# A nanobody against the toxin HigB-2

The surface this nanobody covers on the bacterial toxin HigB-2 is largely helical, with neighboring strands and loops at its edges. It mixes acidic side chains and an arginine with alanines and larger hydrophobic residues. All structures and outcomes here are computed, and none has been checked by experiment.

Target sequence: MLTFIELHPFATVRDKYLNDDEFAALQLYLTEHPDKGDVIPHSGGCRKLRWAIEGRGKRGGVRVIYFLRLNPGQIVLVTMYAKNVQENIDPKLLRRLKEVFENG

Starting nanobody: QVQLQESGGGLVQAGGSLRLSCAVSGIPSGTYVNYWYRQAPGKQRELVAIIMKSGKTKYADSAKGRFTISRDNTKNTVYLQMDNLKPEDTAVYYCNAYRGRAQYWGQGTQVTVSS

A model of the two together, with the target as the first chain:
Amino acid sequence: MLTFIELHPFATVRDKYLNDDEFAALQLYLTEHPDKGDVIPHSGGCRKLRWAIEGRGKRGGVRVIYFLRLNPGQIVLVTMYAKNVQENIDPKLLRRLKEVFENG
Amino acid sequence: QVQLQESGGGLVQAGGSLRLSCAVSGIPSGTYVNYWYRQAPGKQRELVAIIMKSGKTKYADSAKGRFTISRDNTKNTVYLQMDNLKPEDTAVYYCNAYRGRAQYWGQGTQVTVSS
Repeated sequence: MLTFIELHPFATVRDKYLNDDEFAALQLYLTEHPDKGDVIPHSGGCRKLRWAIEGRGKRGGVRVIYFLRLNPGQIVLVTMYAKNVQENIDPKLLRRLKEVFENG
Repeated sequence: QVQLQESGGGLVQAGGSLRLSCAVSGIPSGTYVNYWYRQAPGKQRELVAIIMKSGKTKYADSAKGRFTISRDNTKNTVYLQMDNLKPEDTAVYYCNAYRGRAQYWGQGTQVTVSS
């Protein structure tokens, strides 16, 4: 079982994309499928999940960037964005965010 | 001040049932998402069931078909009905309320299922 941590970039944008109920659905999905997101090369192990918000049709597509911390079993939510806003995030930025979290 | 108080845990034989309650105070009913989690000895905490603000429910695979989450808005109380209990359901069960980035936890209630 994994617990969830929201990094500042995720927390800053979450309400723009997800209400509390929609966030709960995402959390259950990631709990059951923690490795479903595609690994982002050179990011230090961050993953990108393509997520369709239930009930929003095709316009509800978002990308969720996260990584797994197996000791103590956490899902760390890094950031998110709509599929039509940007295609990729700089892997070097993601690696630095992960390093800051793990050292802090 | 938000408080969550679990109750209803105990010792039960395999195949039996328990109903857990989570009394919530300090936030209005229907304004928060409720989760039930559990943590078995030596294992990580796991999500069991969710009841959303809308009233929609979702379950982890381990709980589907056996557990039912519900909410009584007049009592501001969330329930977890657990049927056909198995020894592997033995754990401390925690209630959690999530509202606008704030999380609130109860202290947990022990469920022990004997064979």

Residues are numbered sequentially along each chain, without an antibody numbering scheme. Initially, the nanobody's CDR1 and CDR2 loops lie over the target's Asp20 to Leu28 stretch, while CDR3 reaches target Glu6, Ala11, Arg14, Asp15, Asp20 and Phe23. Each design makes one change to the nanobody and is compared with the best design so far.

## 1. p.Arg101Leu

In CDR3, p.Arg101Leu is predicted to impair binding. Arginine hydrogen-bonds to the backbone of target Ala11 and forms a salt bridge with Asp15, although it lies near the like-charged Arg14. Leucine only grazes Ala11 and Arg14, and binder Tyr98 loses its hydrogen bond to Arg14. The lost polar contacts probably outweigh any relief from repulsion.

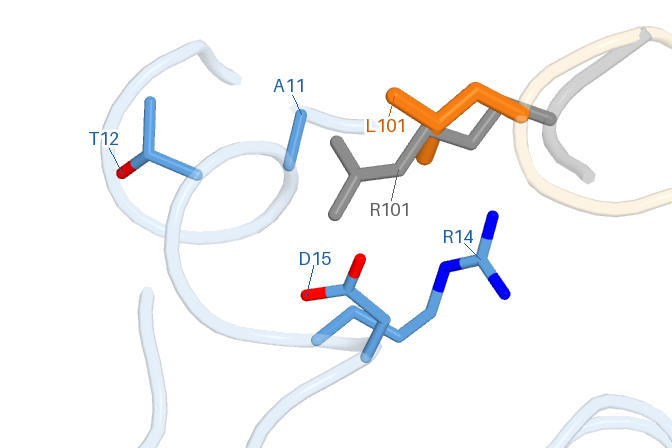
The p.Arg101Leu change near target Ala11, Arg14 and Asp15, with the old side chain gray, the new one orange and target residues blue. The close-ups each come from a single predicted structure, whose polar contacts are dashed; a bond that most other predictions lack is treated as absent in the text.

## 2. p.Tyr59Arg

The CDR2 change p.Tyr59Arg leaves predicted affinity about the same. Both side chains make only glancing contact with target Leu28 and Glu32, so the position appears peripheral. The starting design stays.

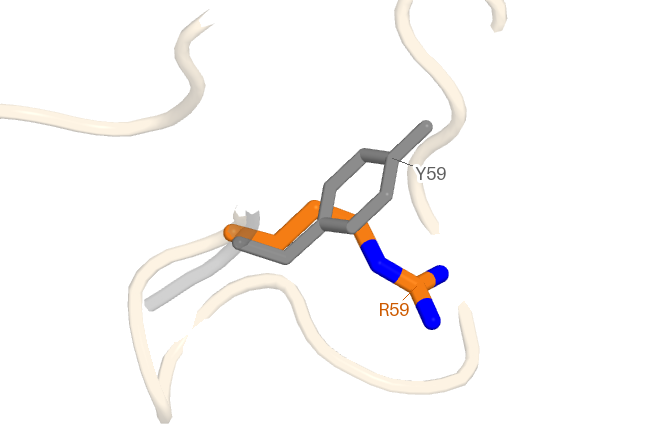
The p.Tyr59Arg change, with no target residue close enough to draw.

## 3. p.Arg101Phe

With p.Arg101Phe in CDR3, the design ranks lower. The ring rests against target Ala11 but cannot replace the hydrogen bond to its backbone or the salt bridge to Asp15. Other contacts shift in both directions. As with leucine, a nonpolar side chain seems poorly suited to this polar patch.

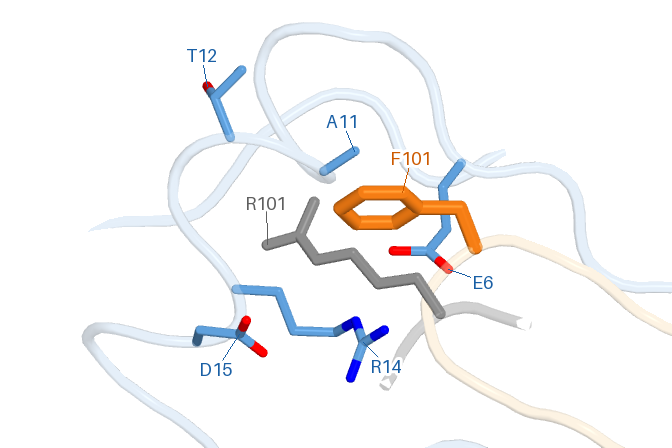
The p.Arg101Phe change near target Ala11, Arg14 and Asp15.

## 4. p.Tyr35Gln

In CDR1, p.Tyr35Gln is computed to be roughly neutral and is not kept. Tyrosine lies against target Ala24 and Gln27 and hydrogen-bonds to the latter. Glutamine gives up the packing but retains the bond, while binder Tyr98 trades its bond to target Arg14 for bonds to the Asp20 and Ala24 backbone. The ring appears dispensable.

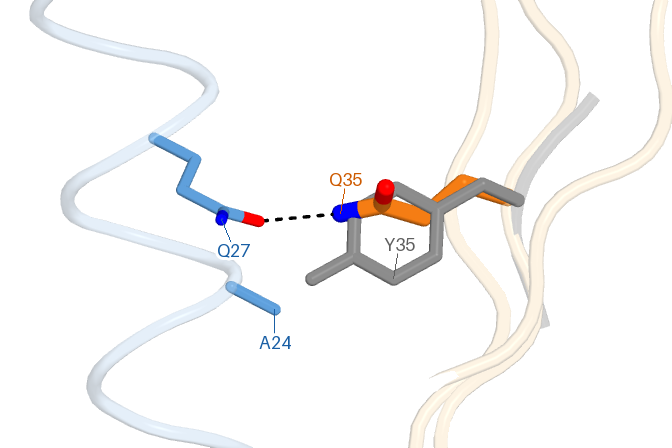
The p.Tyr35Gln change beside target Ala24 and Gln27.

## 5. p.Tyr35Asn

Predicted affinity decreases with p.Tyr35Asn at the same CDR1 position. One methylene shorter than glutamine, asparagine makes no lasting contact with the target, suggesting that reaching Gln27 matters. Binder Arg101 also loses its salt bridge to target Asp15, which may add to the cost.

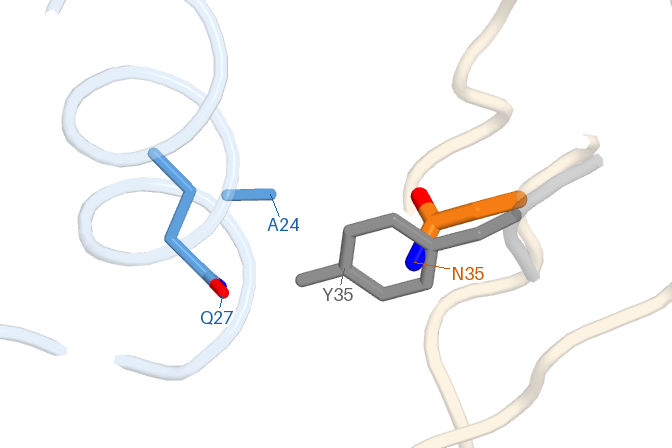
The p.Tyr35Asn change beside target Ala24 and Gln27.

## 6. p.Lys53Ser

The design with p.Lys53Ser in CDR2 ranks about level and is not adopted. Lysine lies against target Asp20 and Asp21, forming a salt bridge with the first and a backbone hydrogen bond to the second. Serine keeps the backbone bond and adds its own to Asp21, which may offset the lost charge pair.

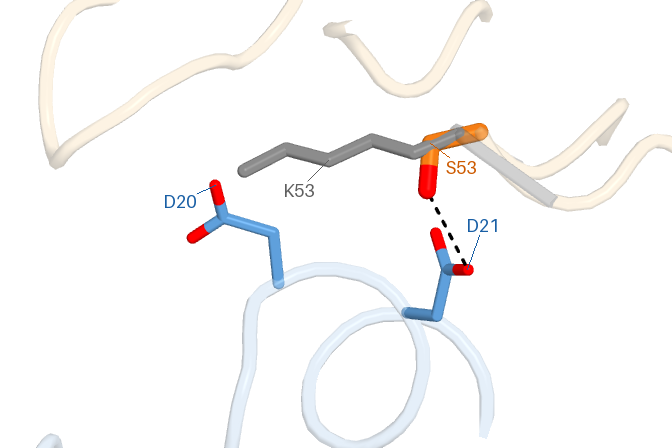
The p.Lys53Ser change beside target Asp20 and Asp21.

## 7. p.Tyr35His

In CDR1, p.Tyr35His is predicted to impair binding severely. No reliable bound arrangement emerges, so there are no new contacts to interpret. Histidine may lack the reach or geometry that lets tyrosine and glutamine bond to target Gln27, but the size of the drop is unexplained.

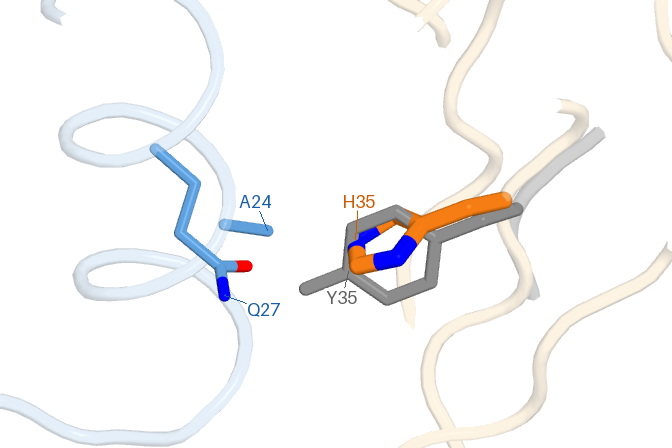
The p.Tyr35His change beside target Ala24 and Gln27.

## 8. p.Lys53Trp

The CDR2 change p.Lys53Trp is computed to be strongly unfavorable, and the nanobody's placement becomes uncertain. Lysine and serine both offer polar contacts to the target's Asp20 and Asp21 pair. A bulky, mostly nonpolar indole plausibly crowds these carboxylates or shields them from water.

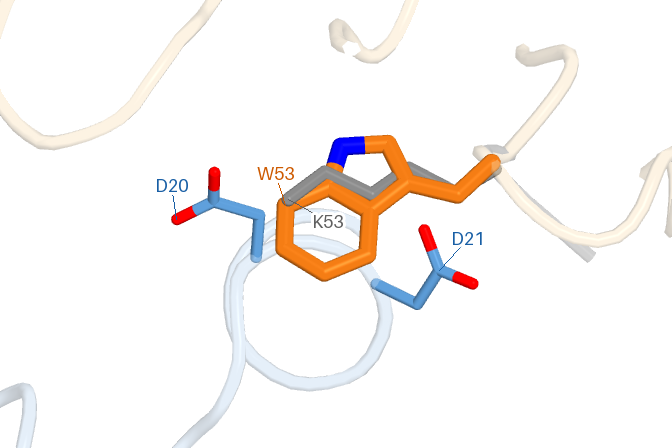
The p.Lys53Trp change beside target Asp20 and Asp21.

## 9. p.Tyr98Arg

In CDR3, p.Tyr98Arg is predicted to improve binding. Tyrosine hydrogen-bonds to target Glu6 and Arg14 and lies against Arg14, Asp20 and Phe23. Arginine keeps the Phe23 contact and forms a salt bridge with Glu6. That charge pair apparently outweighs both the lost contacts and the nearness of the positive Arg14. This becomes the best design so far.

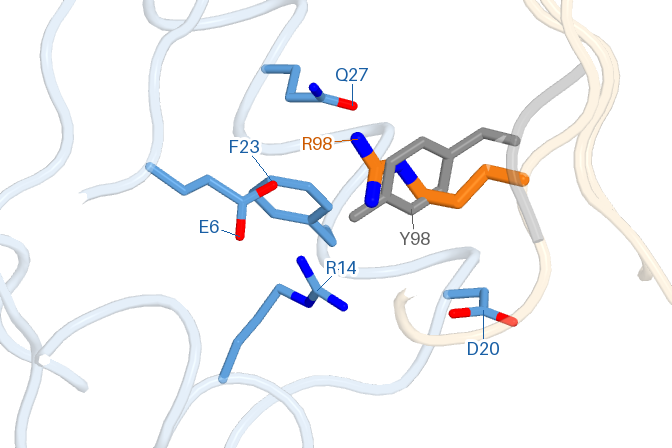
The p.Tyr98Arg change among target Glu6, Arg14, Asp20 and Phe23.

## 10. p.Arg101Asn

Predicted affinity increases with p.Arg101Asn in CDR3, and the change is carried forward. In the design containing Arg98, binder Arg101 has only its hydrogen bond to the backbone of target Ala11, with no Asp15 salt bridge left to lose. Asparagine preserves that bond and adds one to target Arg14. Unlike leucine or phenylalanine, a neutral amide can both donate and accept hydrogen bonds, which likely suits this patch, although those two were tried alongside Tyr98.

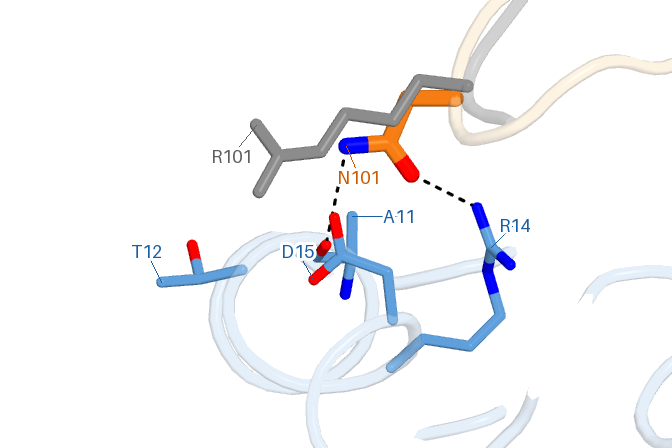
The p.Arg101Asn change near target Ala11, Arg14 and Asp15.

## 11. p.Met52Asn

With p.Met52Asn in CDR2, the design ranks far lower. Methionine lies across target Asp21, Ala24 and Ala25, whereas the variant yields no dependable complex. A short polar amide is probably a poor cover for the alanines' methyl groups.

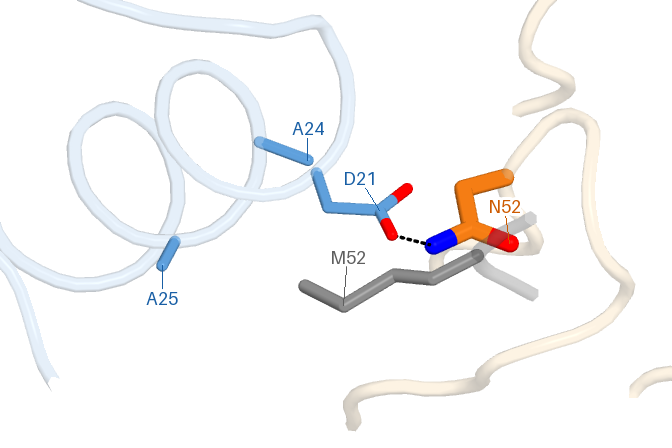
The p.Met52Asn change over target Asp21, Ala24 and Ala25.

## 12. p.Met52Arg

At the same CDR2 position, p.Met52Arg is predicted to diminish binding sharply. Again the complex cannot be modelled with confidence. Although target Asp21 offers an opposite charge, the result suggests that nonpolar cover over the helix matters more here.

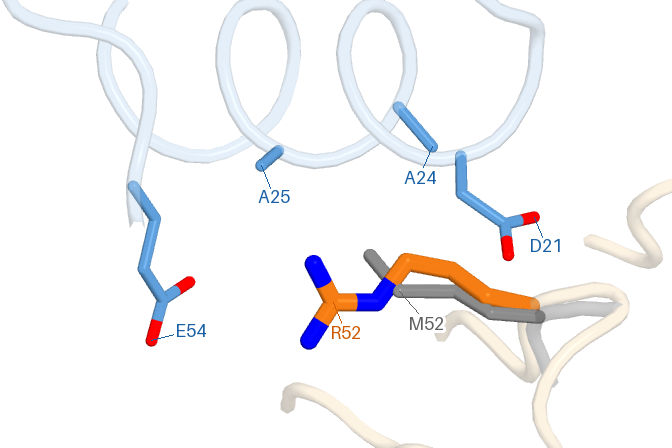
The p.Met52Arg change near target Asp21, Ala24, Ala25 and Glu54.

## 13. p.Val33His

Predicted affinity falls steeply with p.Val33His in CDR1. Valine sits against target Asp20 and Asp21, while histidine gives no trustworthy binding geometry. The larger ring may not fit, though one substitution cannot separate size from polarity.

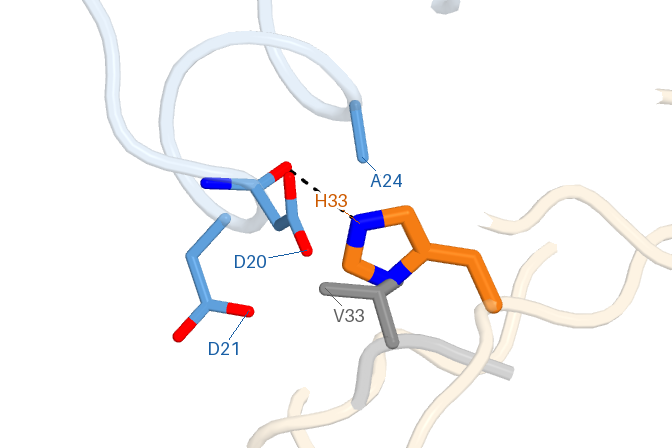
The p.Val33His change near target Asp20, Asp21 and Ala24.

## 14. p.Ile50Leu

In CDR2, p.Ile50Leu makes little difference to predicted binding. Both isomers touch target Ala24, and framework Asp61 gains a contact with target Glu32. Either branching pattern seems to serve, and isoleucine stays.

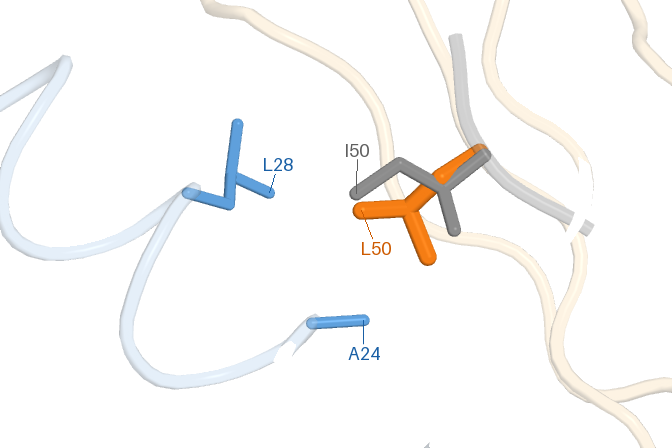
The p.Ile50Leu change near target Ala24 and Leu28.

## 15. p.Lys58Leu

The CDR2 change p.Lys58Leu is computed to be favorable and joins the best design so far. Lysine and leucine both rest on target Ala25 and Leu28, so the contacts alone do not explain the gain. Lysine's initial salt bridge to target Glu54 is already absent by this stage, and leucine plausibly covers the hydrophobic patch without bringing an unpaired charge.

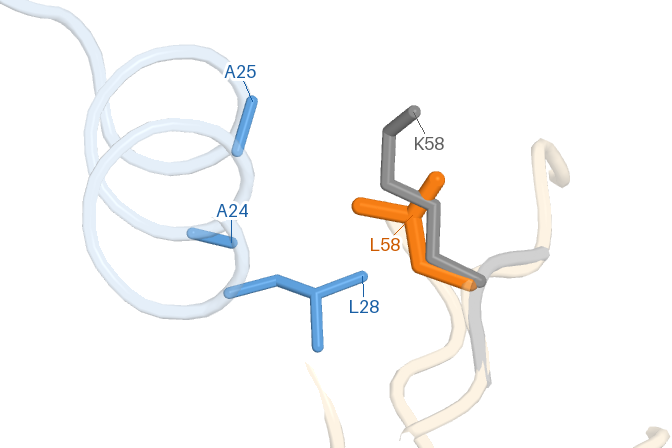
The p.Lys58Leu change near target Ala24, Ala25 and Leu28.

## 16. p.Lys53Arg

With p.Lys53Arg in CDR2, the ranking is essentially unchanged, and lysine is retained. The salt bridge moves from target Asp20 to Asp21, while the backbone hydrogen bond to Asp21 persists. As with serine, one polar contact appears to substitute for another.

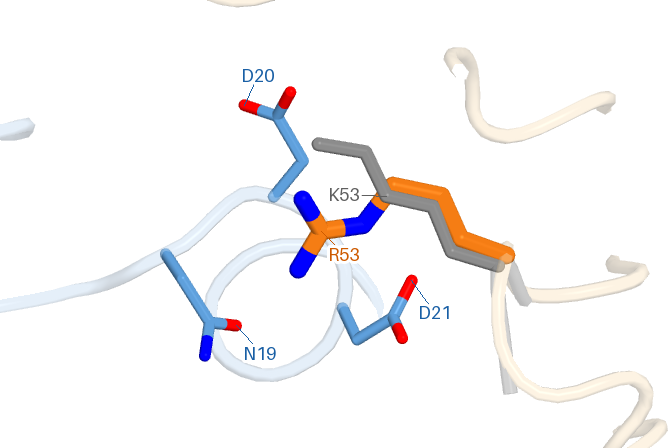
The p.Lys53Arg change near target Asn19, Asp20 and Asp21.

## 17. p.Gly100Ile

In CDR3, p.Gly100Ile is computed to be highly unfavorable. Glycine's backbone hydrogen-bonds to target Arg14 and Asp20, but the isoleucine variant has no convincing docked position. A branched side chain could block this close approach or disfavor the loop shape that glycine allows.

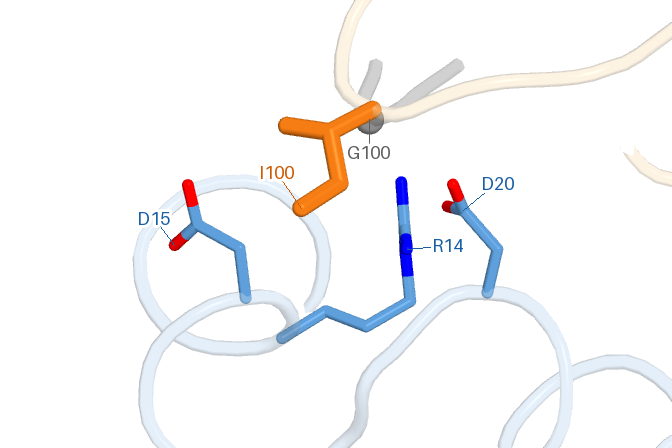
The p.Gly100Ile change near target Arg14, Asp15 and Asp20.

## 18. p.Met52Leu

Predicted affinity holds roughly steady with p.Met52Leu in CDR2, and the change is not kept. Methionine now touches target Asp21 and Ala25, and leucine only Asp21. Set against asparagine and arginine, this suggests that hydrophobic character counts for more than the exact contacts.

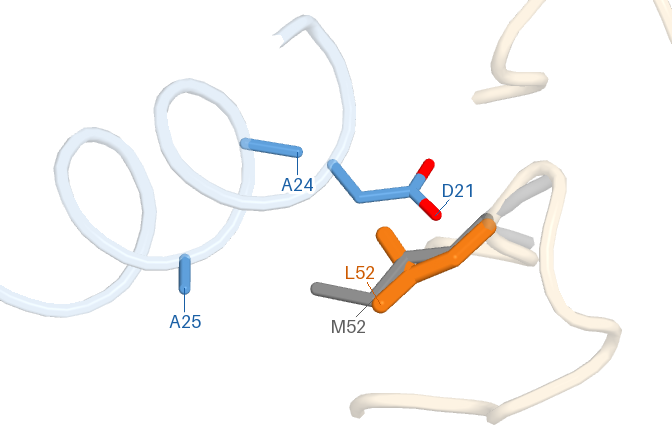
The p.Met52Leu change over target Asp21, Ala24 and Ala25.

## 19. p.Arg99Lys

The CDR3 change p.Arg99Lys has no clear effect on predicted binding, so arginine remains. Both residues are positive and only brush target Asp20. Binder Lys53 loses its packing against Asp20 at no evident cost.

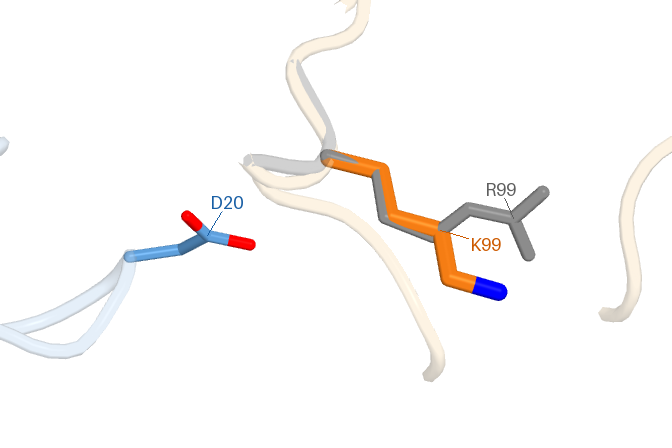
The p.Arg99Lys change near target Asp20.

## The resulting design and what the target favors

The best design overall is p.Lys58Leu/p.Tyr98Arg/p.Arg101Asn. It ranks far higher than the starting nanobody, although its predicted interface carries only moderate confidence.

Final nanobody: QVQLQESGGGLVQAGGSLRLSCAVSGIPSGTYVNYWYRQAPGKQRELVAIIMKSGKTLYADSAKGRFTISRDNTKNTVYLQMDNLKPEDTAVYYCNARRGNAQYWGQGTQVTVSS

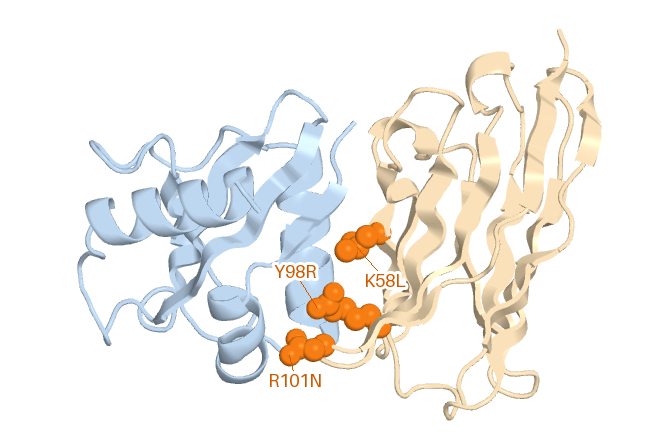
The final complex, with the target pale blue, the nanobody pale orange and the changed side chains as orange spheres.

Over the target's Ala24, Ala25 and Leu28, the predictions favor nonpolar binder residues: isoleucine or leucine at 50, methionine or leucine at 52, and leucine at 58, alongside framework Leu47. Binder position 35 appears to need a side chain that can hydrogen-bond to target Gln27, as tyrosine and glutamine do. Against target Asp20 and Asp21, compact Val33 is preferred to histidine, while position 53 accepts lysine, arginine or serine, each keeping the backbone bond to Asp21.

In CDR3, the predictions favor Arg98 to pair with target Glu6 and lie on Phe23, Gly100 to bring the backbone close to target Arg14 and Asp20, and Asn101 to bond with target Ala11 and Arg14. Binder positions 59 and 99 contribute little in the variants tried. The predictions argue against asparagine or histidine at 35, polar or charged residues at 52, hydrophobic residues at 101, and added bulk such as histidine at 33, tryptophan at 53 or isoleucine at 100.